A tyrosine on a beta strand, with two tryptophans for company, marks a patch of surface on the cyclophilin TM1367-like domain-containing protein from Nitrospirota. That protein is our target, and the binder is a nanobody, a single antibody domain with three binding loops called CDR1, CDR2 and CDR3.

The target sequence, which may be one domain of the full protein: MTAPAKRIRIIIGGVRLEAELRKTKTADEVYAALPVTAAISTWGEEFYFPISGVRDYRETATTQVKVGDIAFWGAGKVLAIFFGRTPMSVGIDPVPADRVNIIGTIIGDATKLRQVMDVATIQLEPV

The starting nanobody: QVQLVESGGGLVQPGRSLRLSCAASGYTFNFLYMAWYRQAPGKQRELVASILHNGWTDYADSVKGRFTISRDNGKNTVYLQMNSLKPEDTAVYYCNVNSDDYWGQGTQVTVSS

The two are predicted to dock like this:
């Protein structure tokens, strides 16, 4: 019997989404750092923002992500949320700038984040 | 293919300055991450400074306050202003963009009294 997956709430302007975290050490450290309020930056249809106190255990080191994925990028000390094409994308899928460690995935339609690309602040909370 | 061309190295006396440049080509988009690394003889390559597309920077402790990284997104070029150079800054300096596997030939910086 395993513990249920941890869930987080993502709040950007008027958009509220939930995500399910992976059962990994890196994801657990992300969860332990919540709540987080941070300034958002964009890179195509990717939000990224700082998070402190997280060690990258490299449970994944991949450039293959999908819409809705949330990843830690240790070199940048940021979380990234992918909701569509990035400047490195060839097709419709996101392509990160570097290998990332996927720590969770948005439940439901992550493309709603297109509505809030001009919003300056993200909040992440435990559910 | 990403191509990286570093320039600006040389031999200088301690306390002097150098400015390194690295032009990156092979993409039509701005790189999210650009960085300078250095490698001294017999040592591992180490991060010196990094800069993100949005202008956020990070520095190794040994260079904070002396080195400044900057970028020109329109030219896909990253710069390293190195002030108050010390003999321990002697190394080959490499730029890096978006990938651990893309390294140029590097540019030699030698600081000698």
């Amino acid at each position: 019997m395993t513990a249920p997956a941890k869930r987080i709430r993502i709040i950007i302007g008027g958009v509220r989404l939930e995500a399910e975290l992976r059962k990994t050490k890196t994801a657990d450290e992300v969860y332990a750092a919540l709540p987080v309020t941070a300034a958002i930056s964009t890179w195509g249809e990717e939000f990224y923002f700082p998070i402190s106190g997280v060690r990258d255990y490299r449970e994944t080191a991949t450039t293959q992500v999908k819409v809705g994925d949330i990843a830690f990028w240790g070199a940048g000390k940021v979380l990234a949320i992918f909701f569509g094409r990035t400047p490195m994308s060839v097709g419709i899928d996101p392509v990160p700038a570097d290998r990332v460690n996927i720590i969770g995935t948005i439940i439901g339609d992550a493309t709603k984040l297109r509505q809030v690309m001009d919003v300056a602040t993200i909040q992440l909370e435990p559910v | 293919q990403v191509q990286l061309v570093e320039s600006g190295g040389g031999l200088v006396q301690p306390g002097r300055s150098l400015r390194l440049s690295c032009a990156a080509s092979g993409y039509t988009f701005n790189f999210l991450y650009m960085a300078w690394y250095r490698q001294a003889p017999g040592k591992q390559r180490e991060l010196v400074a990094s800069i993100l597309h949005n202008g956020w920077t990070d520095y190794a402790d040994s260079v904070k306050g002396r080195f400044t990284i900057s970028r020109d997104n329109g030219k896909n070029t990253v710069y390293l202003q190195m002030n108050s150079l010390k003999p321990e800054d002697t190394a080959v300096y490499y730029c890096n963009v978006n990938s651990d596997d893309y390294w140029g030939q590097g540019t030699q910086v030698t600081v000698s009294s």

Every structure and every shift in binding described here comes from computation, with nothing measured. Residues are numbered sequentially along each chain, not by an antibody scheme. Each trial mutates the current lead, meaning the best nanobody so far. At first that is the starting design, which has no reliable placement on the target.

Q: What does N98D do in the nanobody's CDR3?

A: With the starting pose uncertain, N98 has no contacts to report. The variant ranks lower than the start and is dropped. Its own placement is also uncertain, so contacts cannot explain the loss.

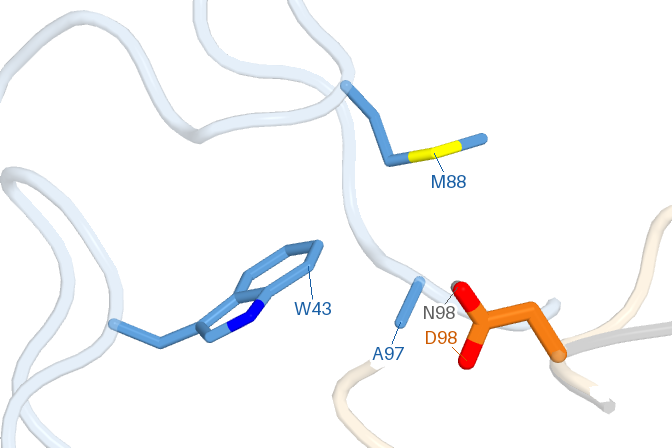
N98D with target W43, M88 and A97, showing the old side chain in gray, the new one in orange and target residues in blue. These views use one predicted model apiece and draw its polar contacts as dashes; some don't hold up in repeat predictions, and the text doesn't count them.

Q: How does the same swap fare in CDR1, as N30D?

A: N30 likewise has no known partner. The variant scores about level with the start, which stays the current lead. D30 does show a backbone hydrogen bond to target W43, but this brings no clear predicted gain.

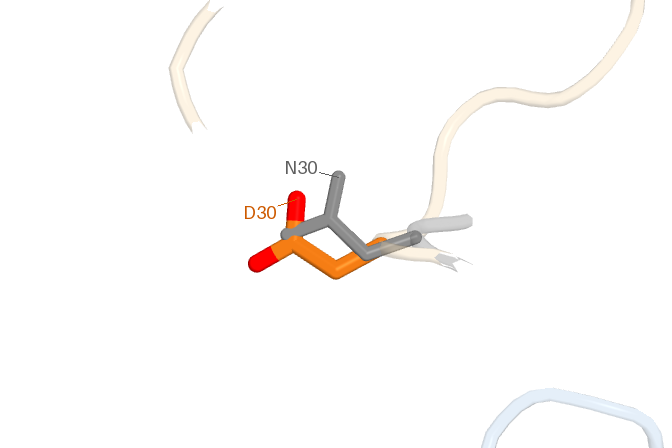
N30D, with no target residue near enough to draw.

Q: What about its neighbor, with F29S?

A: This trades a large ring, whose contacts are unknown at this stage, for a small polar group. The ranking is essentially unchanged, and F29 stays. The serine finds no consistent partner on the target.

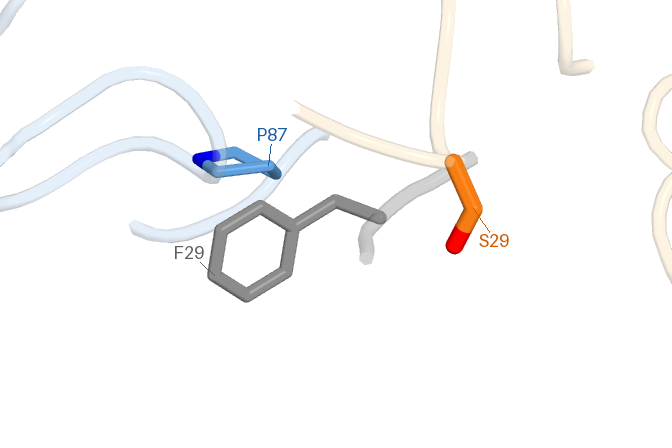
F29S beside target P87.

Q: What happens when L32A shortens a CDR1 side chain?

A: The starting model cannot say what L32 touches. The mutation is computed to be unfavorable and is not kept. The variant has no dependable pose either, so a loss of useful nonpolar surface is only a guess.

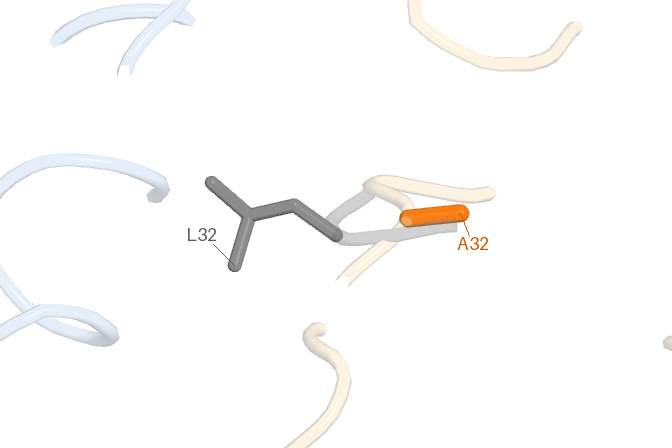
L32A, with the old binder overlaid on the new pose and no target residue near enough to draw.

Q: How does N30D + S99A compare with the start?

A: Neither N30 in CDR1 nor S99 in CDR3 has contacts that can be trusted. The pair scores above the start and becomes the current lead. D30 again makes its backbone hydrogen bond to target W43, while A99 just grazes target D98. Since N30D alone changes little, S99A seems to matter, though it may need D30 alongside it.

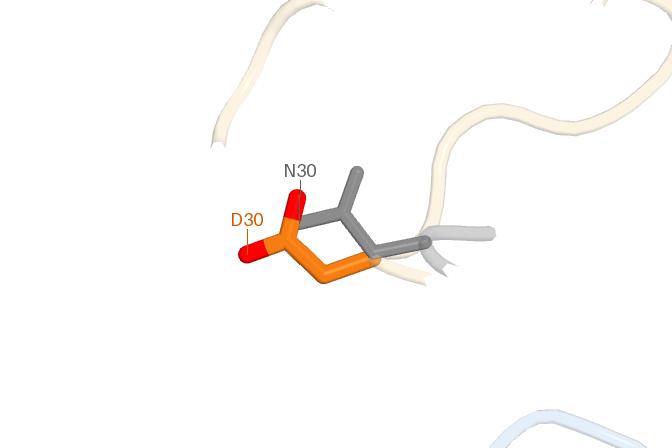
The N30D half of the pair, with no target residue near enough to draw.

Q: What comes of L52F in CDR2?

A: In the current lead, L52 rests against target W73. The variant ranks higher, and F52 is carried forward. The ring keeps W73 and also reaches target Y48, G76 and V78, while the nanobody's W56 gains contact with target A39. A broad, flat side chain probably fills this aromatic and nonpolar patch better than leucine does.

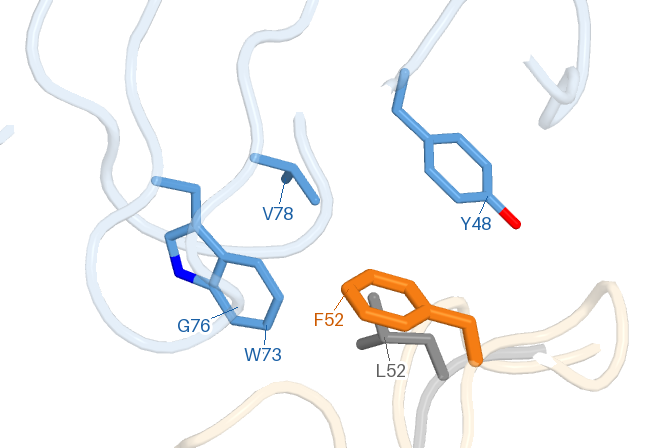
L52F among target Y48, W73, G76 and V78.

Q: What does N98D do on this new background?

A: The nanobody's N98 now lies against target A97. The variant scores below the current lead and is set aside. The aspartate keeps the A97 contact, but the nanobody's D100 ends up near target D98, another negative charge. Repulsion may contribute, as may the loss of asparagine's neutral amide.

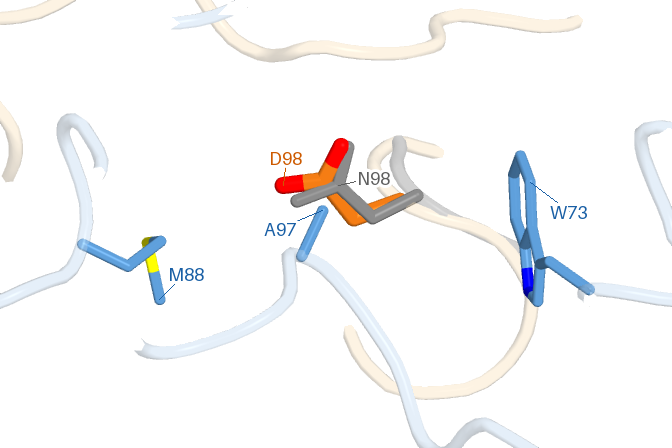
N98D with target W73, M88 and A97.

Q: And a nonpolar residue there, N98V?

A: The residue replaced is again the asparagine touching target A97. This variant ranks far lower, so N98 stays. With valine, the nanobody can no longer be placed reliably. Valine carries no charge, so charge cannot be the whole story here. Both replacements lack the amide, which may help hold CDR3 in shape.

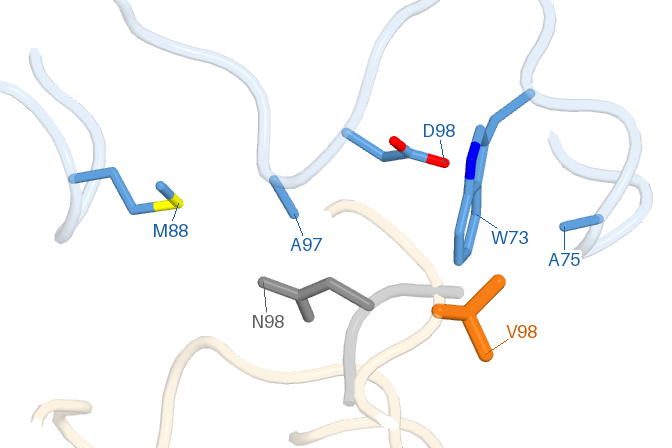
N98V overlaid on the earlier design's pose, with target W73, A75, M88, A97 and D98.

Q: What is the effect of W56N in CDR2?

A: W56 spreads across target A39, I40, S41, Y48, F49 and P50. The mutation is computed to be strongly unfavorable and is discarded. N56 makes no lasting contact with the target, probably because a short polar side chain cannot span the surface that tryptophan's fused rings cover.

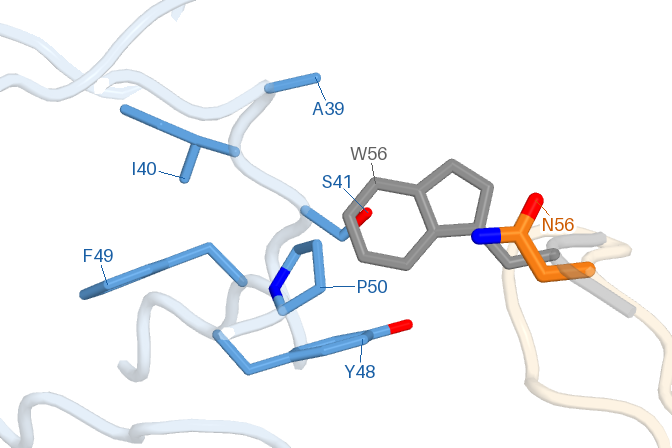
W56N with target A39, I40, S41, Y48, F49 and P50.

Q: Where does F52I land?

A: The nanobody's F52 sits among target Y48, W73, G76 and V78. Isoleucine scores far below it and is not adopted. The pose becomes uncertain too. Both residues are hydrophobic, which suggests that shape matters: isoleucine branches next to the backbone and offers no flat face to the target's rings.

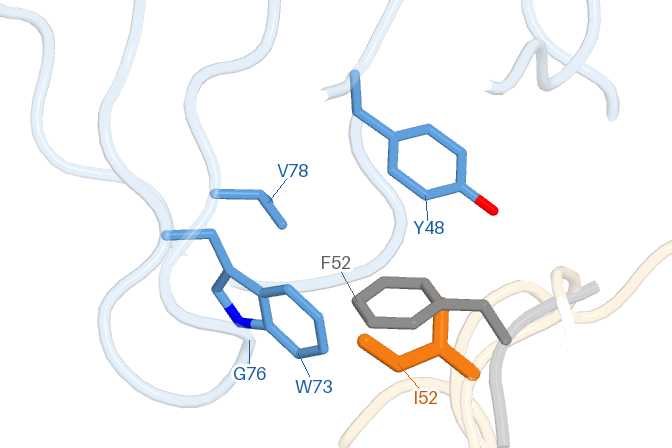
F52I with target Y48, W73, G76 and V78.

Q: What follows from F29L + F31W in CDR1?

A: F29 leans on the target loop residues P87 and M88, while F31 only brushes target W43. The pair ranks about even with the current lead, and neither mutation is kept. L29 has no stable contact, and W31 meets W43 just as lightly. Either the loop contact is worth little or the two changes offset each other.

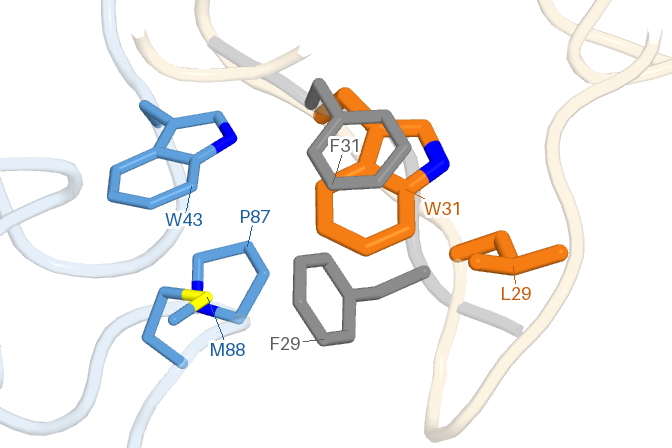
F29L + F31W with target W43, P87 and M88.

Q: How does F52V turn out?

A: This again replaces the ring that meets target Y48, W73, G76 and V78. The variant ranks far lower, leaving F52 in place. No trustworthy pose emerges. Valine is branched like isoleucine and shorter still, so it probably cannot fill the same space as the ring.

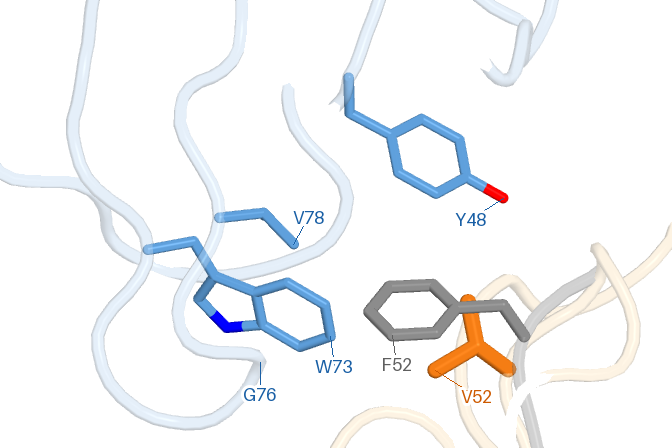
F52V with target Y48, W73, G76 and V78.

Q: What about one aromatic for another, W56Y?

A: W56 covers the target stretches from A39 to S41 and from Y48 to P50. Tyrosine is computed to be highly unfavorable, and the tryptophan stays. The variant has no settled placement. Taken with W56N, this suggests that the position needs the size and shape of tryptophan, beyond simply being aromatic.

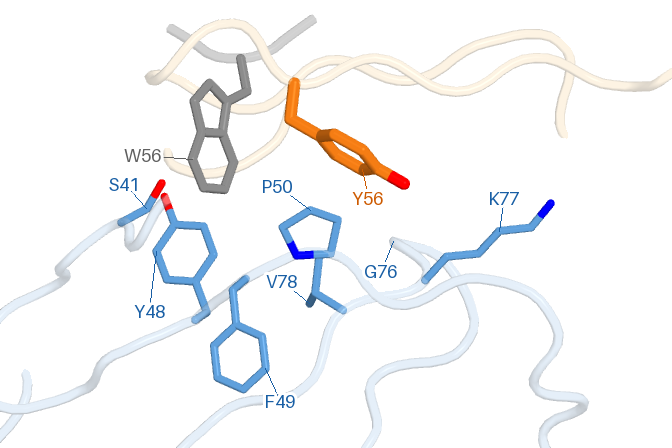
W56Y with target S41, Y48, F49, P50, G76, K77 and V78.

Q: What does D30S + N54W do?

A: D30 has its backbone hydrogen bond to target W43, and N54 in CDR2 nestles against target S41 and Y48, hydrogen bonding to both. The pair scores far below the current lead and is dropped. Its pose is too uncertain to give contacts. A bulky tryptophan may not fit the small polar niche of N54, but neither mutation is tested alone, so the cause stays open.

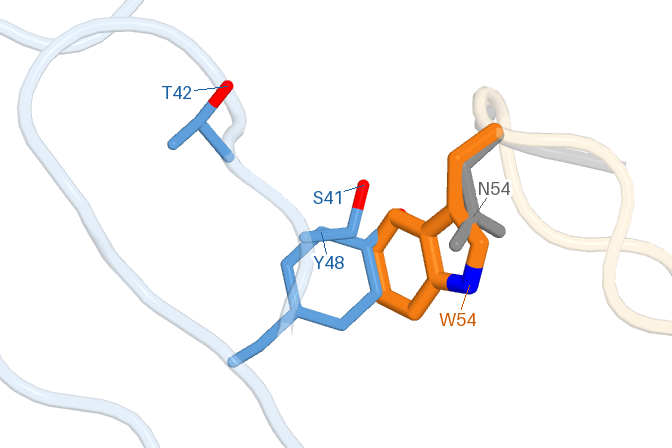
N54W overlaid on the earlier design's pose, with target S41, T42 and Y48.

Q: How does Y33W fare in CDR1?

A: Y33 lies against target W73. The mutation is computed to be favorable and joins the current lead. W33 has the same partner, so the contacts alone do not explain the gain, although a larger ring system may overlap W73 more fully.

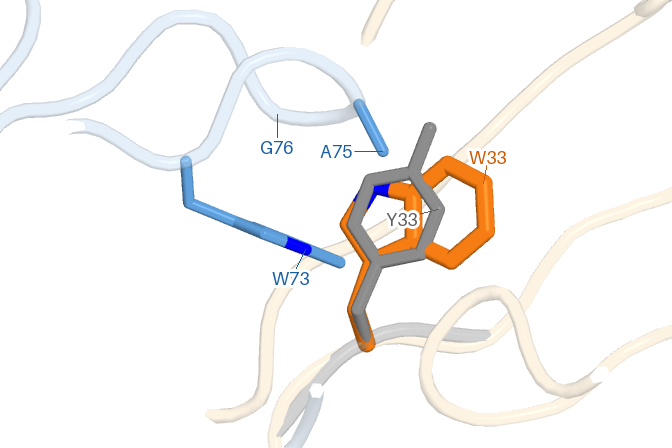
Y33W with target W73, A75 and G76.

Q: What happens with F31I, in the same loop?

A: F31 makes only glancing contact with target W43. The variant scores above the current lead and replaces it. I31 touches W43 just as faintly, but the neighboring D30 now meets target P87. The benefit may be indirect, with the smaller side chain letting CDR1 settle against the target.

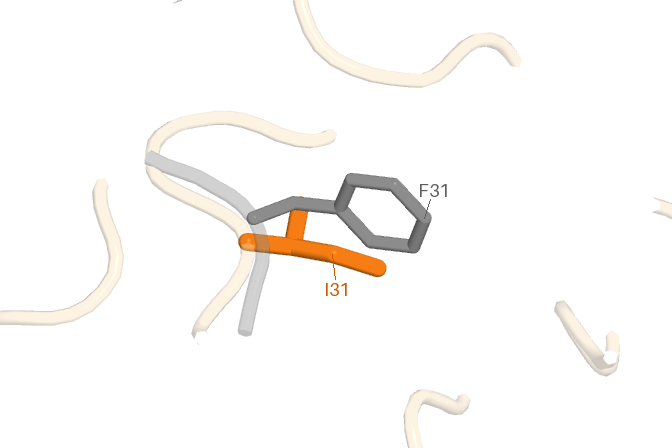
F31I, with no target residue near enough to draw.

The best design overall carries N30D + F31I + Y33W + L52F + S99A. It ranks far higher than the start, and its interface is predicted with confidence.

Its sequence: QVQLVESGGGLVQPGRSLRLSCAASGYTFDILWMAWYRQAPGKQRELVASIFHNGWTDYADSVKGRFTISRDNGKNTVYLQMNSLKPEDTAVYYCNVNADDYWGQGTQVTVSS

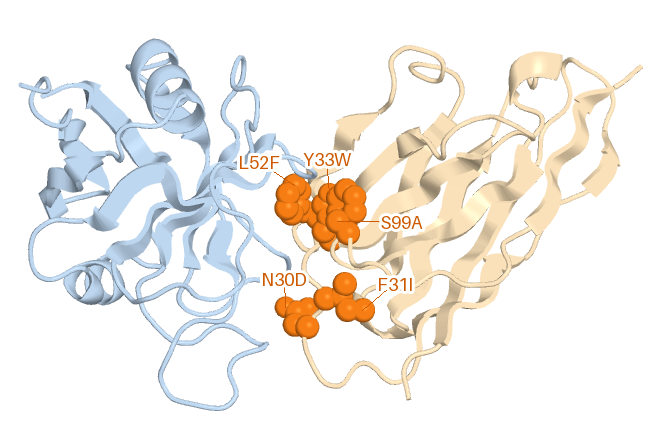
The whole final complex, with the target in pale blue, the nanobody in pale orange and side chains that differ from the start as orange spheres.

For this target, the predictions favor large aromatic side chains laid over the strands that carry target Y48 and W73. The clearest preferences are in the nanobody's CDR2: phenylalanine at 52, bridging those two target rings, and tryptophan at 56, covering the surface around target A39 and P50. In CDR1, tryptophan is preferred to tyrosine at 33, where it meets target W73 and A75 in the final model. The nanobody's L32 touches target W43, Y48 and A97, and looks worth keeping.

Polar contacts surround that core. The nanobody's H53 hydrogen bonds to target Y48 and the backbone of target T42, its N54 to target S41, and its D30 through the backbone to target W43. Its D58 forms a salt bridge with target K77. H53 and D58 are never mutated, so their value is untested. The predictions also favor isoleucine over phenylalanine at nanobody position 31, asparagine at 98 against target A97 and, at least alongside D30, alanine at 99, which ends up against target W73.

The changes to avoid in the nanobody, by these predictions, are isoleucine or valine at 52, smaller residues at 56, aspartate or valine at 98, alanine at 32, and the pair D30S + N54W. Even swaps that look conservative, such as W56Y, can cost a great deal of predicted binding, so each core side chain needs to match its patch in shape as well as chemistry.